Researcher: The target is a DUF3088 family protein from Bacteroidota: MALKATIHKDRLFLLNPNFKDERLGAESQFYFCPFNAMLEGVLHYYPELKDKLDITYVDFPRPRKPIIHFLGEENQGTPVLVLPSGQEHSTQLPVQQYRENRFIHGSEGIAAYLAEKYGIALIHP

The starting binder is a nanobody: EVQLVESGGGLVQAGGSLRLSCAASGSSFDWILMGWYRQAPGKQRVVVASITGDDKIYYSNSVKGRFTISRDNAKNTVYLQMNSLKPEDTAVYYCWLEDIIGNEYWGQGTQVTVSS

This is the structural model for those sequences.
């Protein structure tokens, strides 16, 4: 059929916590990403989202092949949400495009999309 | 799109100094981390110095005390002042940036060669 399967659910890529970052020192501490953590909190507050989303976790180092598959090498940042094919959305959302795939980078834009589509609470300003 | 252009590399005698510059161009952008990597012949690219968006600075142990990273936000430029250079500092130096959404950008690199 199609070379790549049509995405039927929003696909959310999140970053595993407890990573090291050599850019912060040879003896760097373990870290978590606050932007990914915010969306983990959203999933905790609204656990029904877990049945509505395809959630994939990636490790900190590049290459992040699961993301590259959809978005190419230049768009490996997390958190990122890939929209299903044909998904309508308001023009206020920060939707980007790579080839046939539309996506939102960043916890604030993703939270806004989830609120618009699934009716969860809005992020407090 | 962000583009990074390095300058200031060259040949210098041991004990000498060089100042590298990295000009970032493109639309205005938010970044969380900028810095310099280097790659010596036959070795992996490794971090040399970095500066966060809130001005926290890191240096690798091999350059601490000799190199200074700084920035000029008005010119969208990051600098690496390299003093007391040693032959082991010989490498291609790459400017690097990670933006607020986690995308990475790299310069083309500038050669630094330190003769004994």
């Amino acid at each position: 059929m199609a070379l790549k399967a049509t995405i039927h659910k929003d696909r959310l890529f999140l970053l595993n916590p407890n990573f090291k970052d050599e850019r912060l020192g040879a003896e760097s501490q373990f870290y978590f990403c606050p932007f990914n953590a915010m969306l983990e909190g959203v999933l905790h507050y609204y656990p029904e989202l877990k049945d509505k989303l395809d959630i994939t976790y990636v490790d900190f180092p590049r290459p992040r092949k699961p993301i590259i598959h959809f978005l190419g090498e230049e768009n490996q940042g997390t958190p990122v949400l890939v929209l299903p094919s044909g998904q309508e959305h308001s023009t206020q959302l920060p939707v980007q495009q790579y080839r046939e795939n539309r996506f939102i980078h960043g916890s604030e834009g993703i939270a806004a999309y989830l609120a618009e589509k699934y009716g969860i609470a809005l992020i407090h300003p | 799109e962000v583009q990074l252009v390095e300058s200031g590399g060259g040949l210098v005698q041991a004990g000498g100094s060089l100042r590298l510059s990295c000009a970032a161009s493109g639309s205005s952008f938010d970044w969380i981390l900028m810095g310099w990597y280097r790659q010596a012949p036959g070795k992996q690219r490794v971090v040399v110095a970095s500066i966060t968006g809130d001005d926290k600075i890191y240096y690798s142990n091999s350059v601490k005390g000799r190199f200074t990273i700084s920035r000029d936000n008005a010119k969208n430029t990051v600098y690496l002042q390299m003093n007391s250079l040693k032959p082991e500092d010989t490498a291609v130096y790459y400017c690097w940036l990670e933006d607020i959404i986690g995308n990475e950008y790299w310069g083309q690199g500038t050669q630094v060669t330190v003769s004994s």

Where do they meet?

Modeller: Mostly on target loops: Asp21 to Gly25, Arg62, and Glu74 to Thr78, with His105 on a strand. Numbering is sequential along each chain, without an antibody scheme. The binder's Leu33, Tyr37, Ser50, Tyr58, Trp96 and Glu98 gather around the target's Arg23, while its CDR3 loop also reaches Arg62, Gln76, Gly77 and His105. All structures and outcomes here are computed predictions, not measurements.

Researcher: Tell me whether Ser50→Asp + Tyr58→Met in the binder improves affinity.

Modeller: No, predicted affinity drops sharply. In CDR2, Ser50 hydrogen-bonds to the backbone of the target's Arg23, and Tyr58 lies against Arg23, Leu24 and Gly25. The variant has no reliable placement on the target, and either substitution could be responsible.

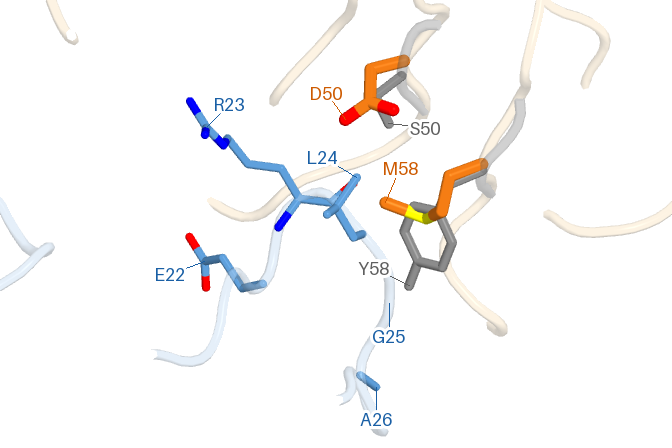
Ser50→Asp + Tyr58→Met laid onto the earlier pose near the target's Arg23 to Gly25, with old side chains gray, new ones orange and target residues blue. These views use one predicted model apiece and draw its polar contacts as dashes; the text follows the consensus of the predictions, so the two can differ.

Researcher: Would Glu104→Asp hurt how the binder sticks?

Modeller: Yes, it's predicted to hurt. Glu104 in CDR3 both rests against the target's Arg62 and forms a salt bridge with it. Aspartate keeps the charge but is a carbon shorter, perhaps offering too little packing surface, and the pose becomes uncertain.

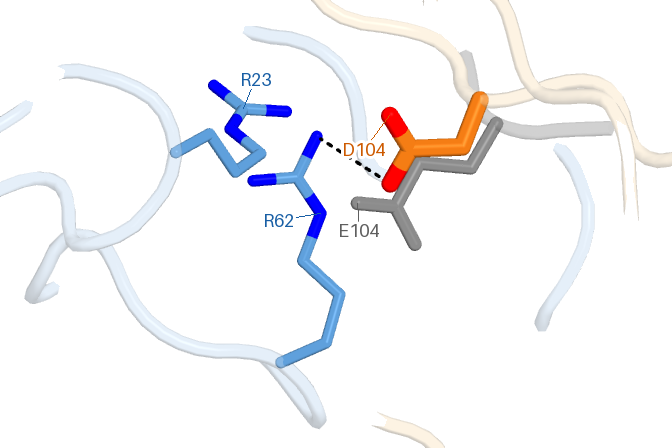
Glu104→Asp with the target's Arg23 and Arg62.

Researcher: Estimate whether Glu104→Ile improves, impairs or maintains binding.

Modeller: It likely improves binding. Isoleucine gives up the salt bridge but still packs against Arg62, and the binder's framework Tyr37 gains a hydrogen bond to the target's Glu22. Arginine has a hydrocarbon stem, so I infer that fitting against it matters more here than pairing with its charge. This becomes the best design so far.

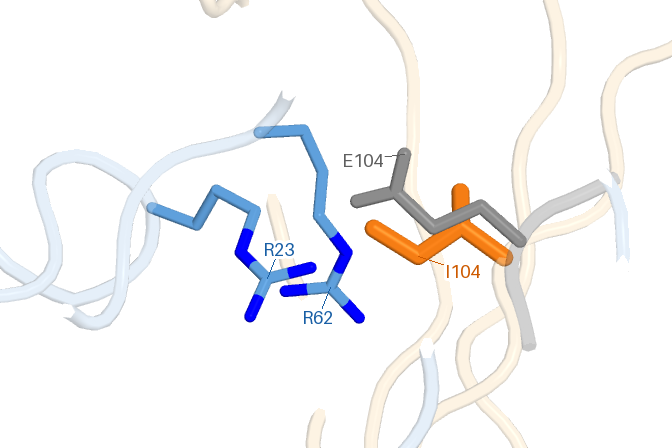
Glu104→Ile with the target's Arg23 and Arg62.

Researcher: On that design, does Tyr58→His make the association less stable?

Modeller: Yes, the modelled association is less stable. Tyr58 now contacts just the target's Leu24, whereas histidine touches both Leu24 and Gly25, so the contacts alone don't explain the decline. A smaller, more polar ring may be a poorer partner for leucine.

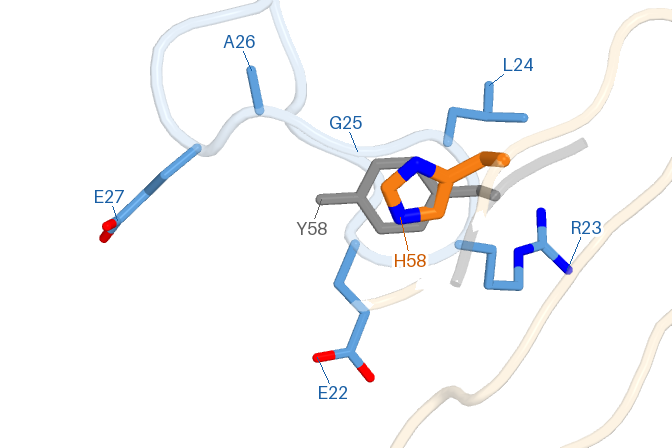
Tyr58→His beside the target's Leu24 and Gly25.

Researcher: Can the Leu33→Lys variant out-bind the best design so far?

Modeller: No, it is predicted to fall far short. Leu33 in CDR1 nestles against the target's Arg23 and Leu24. With lysine, no convincing complex emerges, plausibly because it brings a positive charge next to an arginine and spoils a hydrophobic contact.

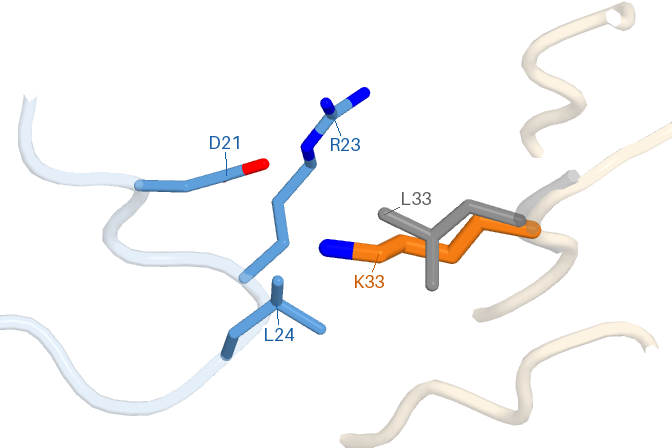
Leu33→Lys laid onto the earlier pose near the target's Asp21, Arg23 and Leu24.

Researcher: Will the target be bound less tightly after Tyr58→Ser + Gly102→Leu?

Modeller: Yes, much less tightly in the prediction. Serine removes the ring that meets the target's Leu24. Leucine adds bulk in CDR3, where Gly102 makes a backbone hydrogen bond to the target's Arg62. The resulting pose is unreliable, and I can't separate the two effects.

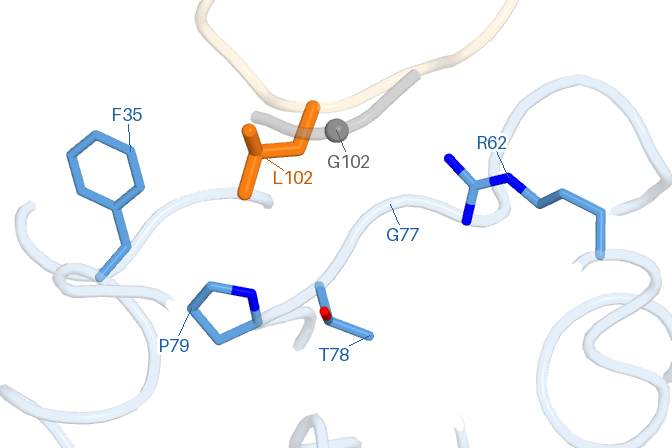
Gly102→Leu near the target's Phe35, Arg62 and Thr78.

Researcher: Does Gly102→Phe by itself improve affinity?

Modeller: No, computed affinity drops. The bond to Arg62 survives, and the ring finds a new contact with the target's Phe35. However, the binder's neighbouring Ile101 loses its backbone-to-backbone hydrogen bond with the target's Thr78. The added packing apparently doesn't make up for disturbing the loop.

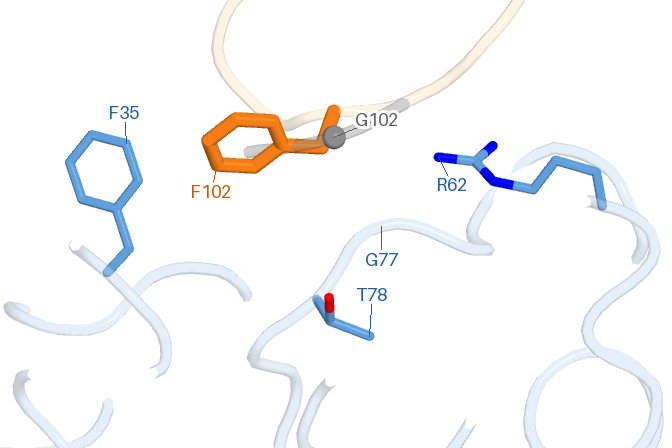
Gly102→Phe with the target's Phe35, Arg62 and Thr78.

Researcher: Would Tyr58→Glu hurt binding?

Modeller: Yes, it's predicted to hurt badly. A charged, flexible side chain replaces the ring against the target's Leu24, and the binder no longer docks convincingly. Together with the histidine result, this suggests the position needs a broad, largely nonpolar surface.

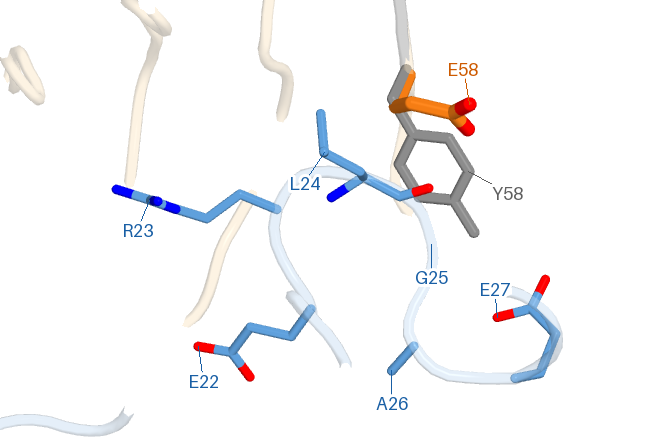
Tyr58→Glu laid onto the earlier pose along the target's Glu22 to Glu27.

Researcher: What do you estimate for Gly102→Ser: better, worse or unchanged binding?

Modeller: Likely worse. As with phenylalanine, the backbone bond to the target's Arg62 stays, while the one between the binder's Ile101 and the target's Thr78 disappears. Since small and large side chains both do this, the loop may depend on a backbone shape that glycine adopts most easily.

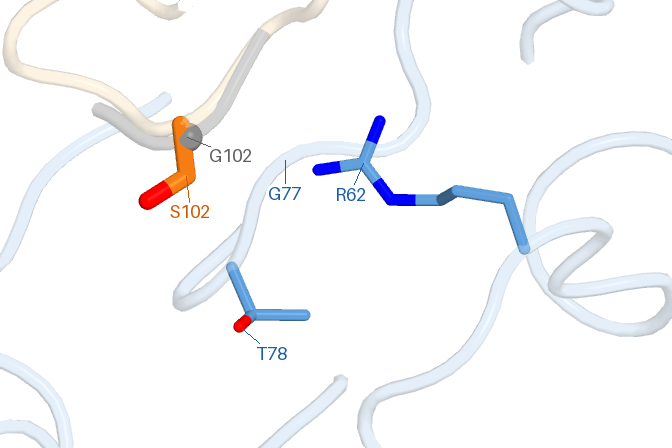
Gly102→Ser with the target's Arg62, Gly77 and Thr78.

Researcher: Does Glu98→Val + Gly102→Ala make the association less stable?

Modeller: Yes, far less stable as modelled. Valine can't form the salt bridge that Glu98 in CDR3 makes with the target's Arg23, and alanine again adds a side chain at position 102. No dependable pose remains. Both could contribute, so the salt bridge's own worth is unsettled.

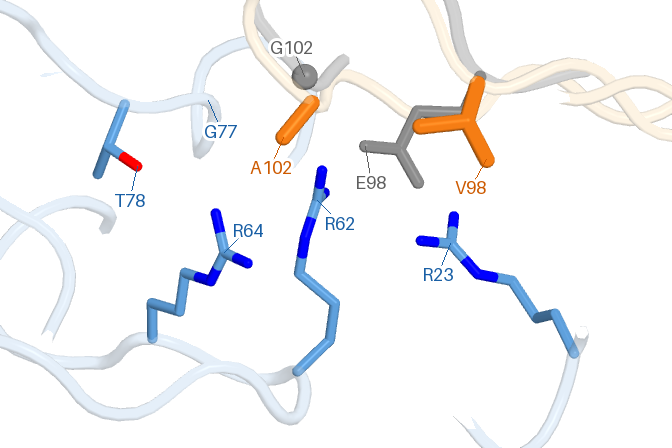
Glu98→Val + Gly102→Ala near the target's Arg23, Arg62 and Thr78.

Researcher: Can the Ile101→Phe variant out-bind the best design so far?

Modeller: Yes, it's predicted to. Phenylalanine keeps the backbone bond to the target's Thr78 and extends the packing from His105 alone to His105 and Gly106. The binder's Asn103 also gains a hydrogen bond to His105. A flat ring probably covers this histidine and glycine surface better than a branched chain does. The best design so far now carries Glu104→Ile + Ile101→Phe.

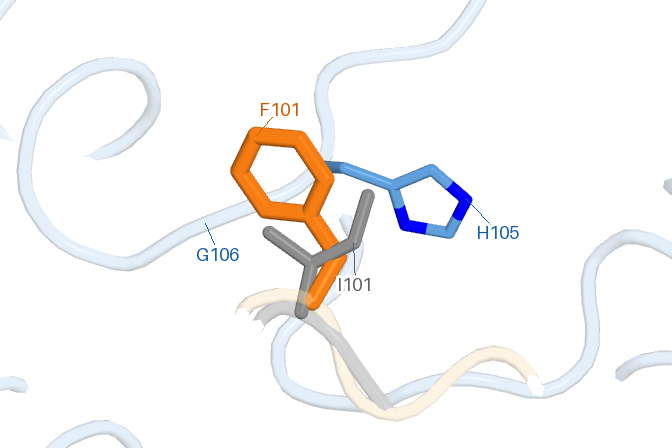
Ile101→Phe against the target's His105 and Gly106.

Researcher: Will the target be held less tightly after Ile100→Val + Phe101→Tyr?

Modeller: No, the prediction is about equally tight. Position 100 only grazes the target's Phe35 with either residue, and tyrosine keeps phenylalanine's contacts with Thr78, His105 and Gly106. The binder's Asn103 loses a hydrogen bond to the target's Gln76 backbone, with no evident net cost. The pair is tolerated but isn't carried forward.

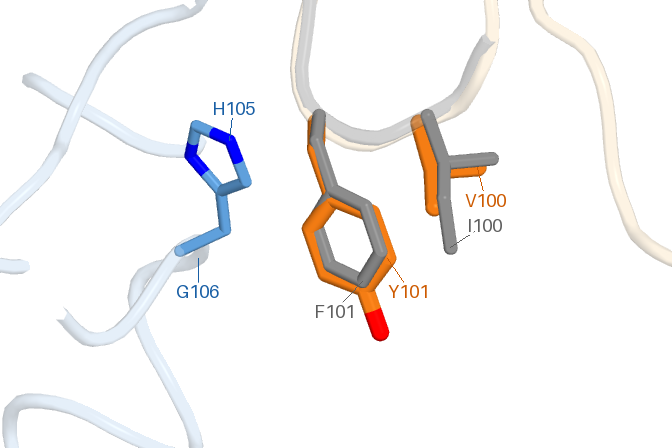
Ile100→Val + Phe101→Tyr with the target's His105 and Gly106.

Researcher: Tell me whether Ser50→Tyr improves affinity.

Modeller: No, predicted affinity falls steeply. Ser50 sits right against the target's Arg23 and hydrogen-bonds to its backbone. Tyrosine also has a hydroxyl, but at the far end of a bulky ring that likely can't fit there. The complex can't be placed with confidence.

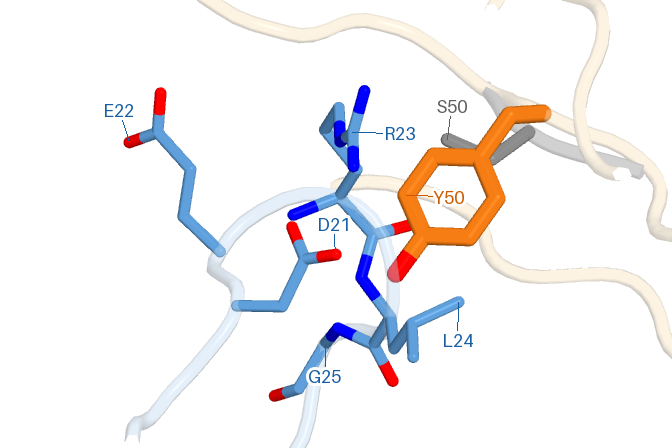
Ser50→Tyr laid onto the earlier pose along the target's Asp21 to Gly25.

Researcher: Would Ser50→Tyr + Glu98→Asp hurt binding?

Modeller: Yes, it's expected to hurt severely, again leaving no credible pose. Aspartate shortens the acid that pairs with the target's Arg23. Because Ser50→Tyr is so damaging alone, we learn only that aspartate doesn't rescue it.

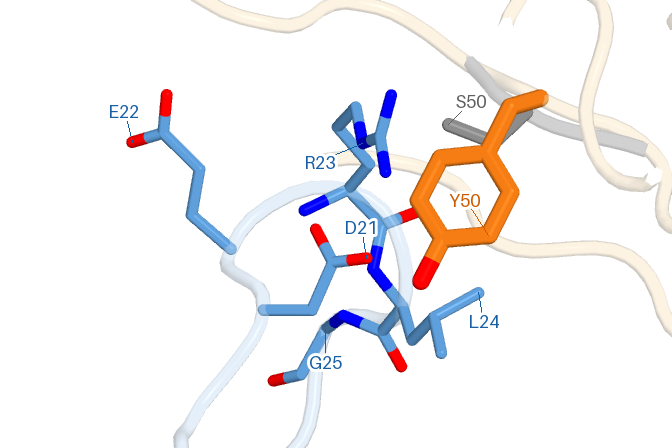
Ser50→Tyr laid onto the earlier pose near the target's Glu22, Arg23 and Leu24.

Researcher: Estimate how Asn103→Trp affects binding.

Modeller: It likely impairs binding greatly. Asn103 in CDR3 hydrogen-bonds to the target's His105 and to the backbone of Gln76 and Gly77. Its compact amide can both donate and accept such bonds. Tryptophan is much larger and presumably can't reproduce that network, and the binder finds no settled position.

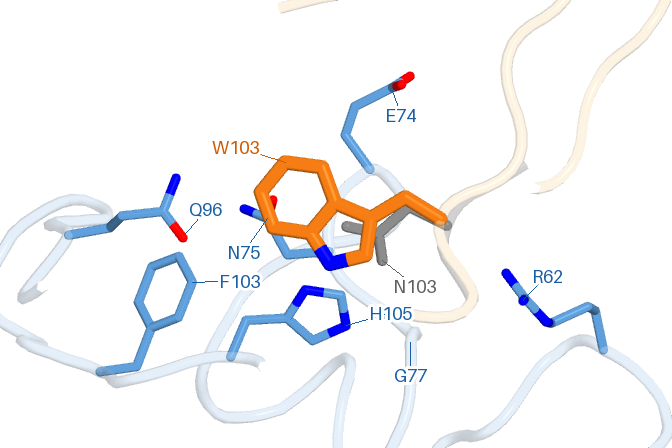
Asn103→Trp near the target's Asn75, Gly77 and His105.

Researcher: Does Ile104→Tyr destabilize the association?

Modeller: Yes, the computed association is much less stable. Tyrosine still lies against the target's Arg62, and the binder's Ile100 now packs with the target's Phe35. But the binder's Tyr37 loses its hydrogen bond to Glu22, and Asn103 loses those to Gln76 and Gly77. I infer that the larger ring shifts the binder out of its polar contacts.

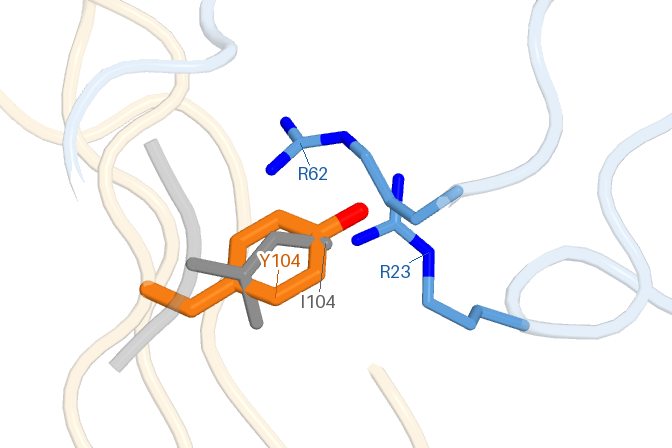
Ile104→Tyr with the target's Arg23 and Arg62.

Researcher: Can the Ile57→Thr + Trp96→Tyr variant out-bind the best design so far?

Modeller: Yes, the prediction says it can. Position 57 in CDR2 makes no lasting contact with the target as either residue. At the base of CDR3, Tyr96 packs against the target's Arg23 as tryptophan did, while the binder's Asn103 loses its bond to Gln76. These contacts don't explain the gain, and neither substitution can take the credit alone. Both are kept.

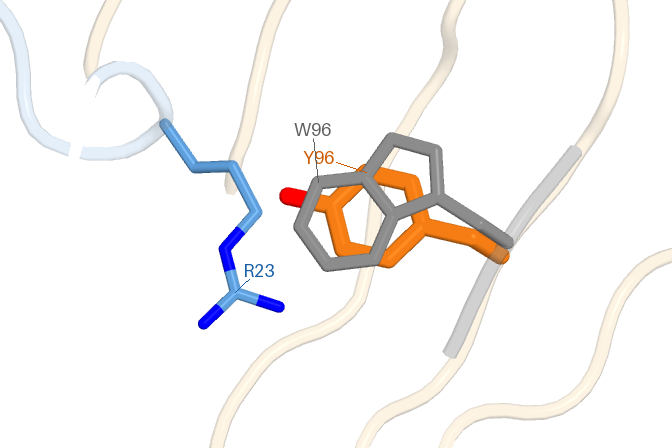
Trp96→Tyr beside the target's Arg23.

Researcher: Which design is best overall?

Modeller: That last variant, which carries Ile57→Thr + Trp96→Tyr + Ile101→Phe + Glu104→Ile. It is predicted to bind far better than the start, though confidence in its interface is only moderate.

Its sequence is: EVQLVESGGGLVQAGGSLRLSCAASGSSFDWILMGWYRQAPGKQRVVVASITGDDKTYYSNSVKGRFTISRDNAKNTVYLQMNSLKPEDTAVYYCYLEDIFGNIYWGQGTQVTVSS

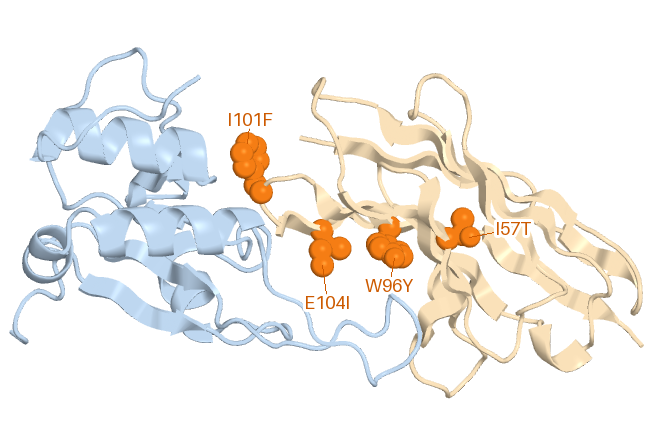
The final complex, with the target pale blue, the binder pale orange and side chains that differ from the start as orange spheres.

Researcher: What does this target want from a binder?

Modeller: The predictions favor a close fit around the target's Arg23 and Leu24. On the binder, that means hydrophobic Leu33, small Ser50 bonding to the target's backbone, and aromatic rings at 58 and 96. Framework Tyr37 and Val47 add packing, with Tyr37 also bonding to Glu22. Glu98 supplies a salt bridge to Arg23, though it is never changed alone.

Further along CDR3, they favor an aromatic ring at 101 over the target's His105 and Gly106, glycine at 102 to preserve the loop's backbone bonds, asparagine at 103 for Gly77 and His105, and a medium-sized hydrophobic residue, isoleucine, at 104 against Arg62.

They argue against positive charge at 33, smaller or charged replacements at 58, bulky rings at 50, 103 or 104, aspartate at 104, and adding a side chain at 102. Extra packing isn't favored when it costs the hydrogen bonds that appear to hold CDR3 in place.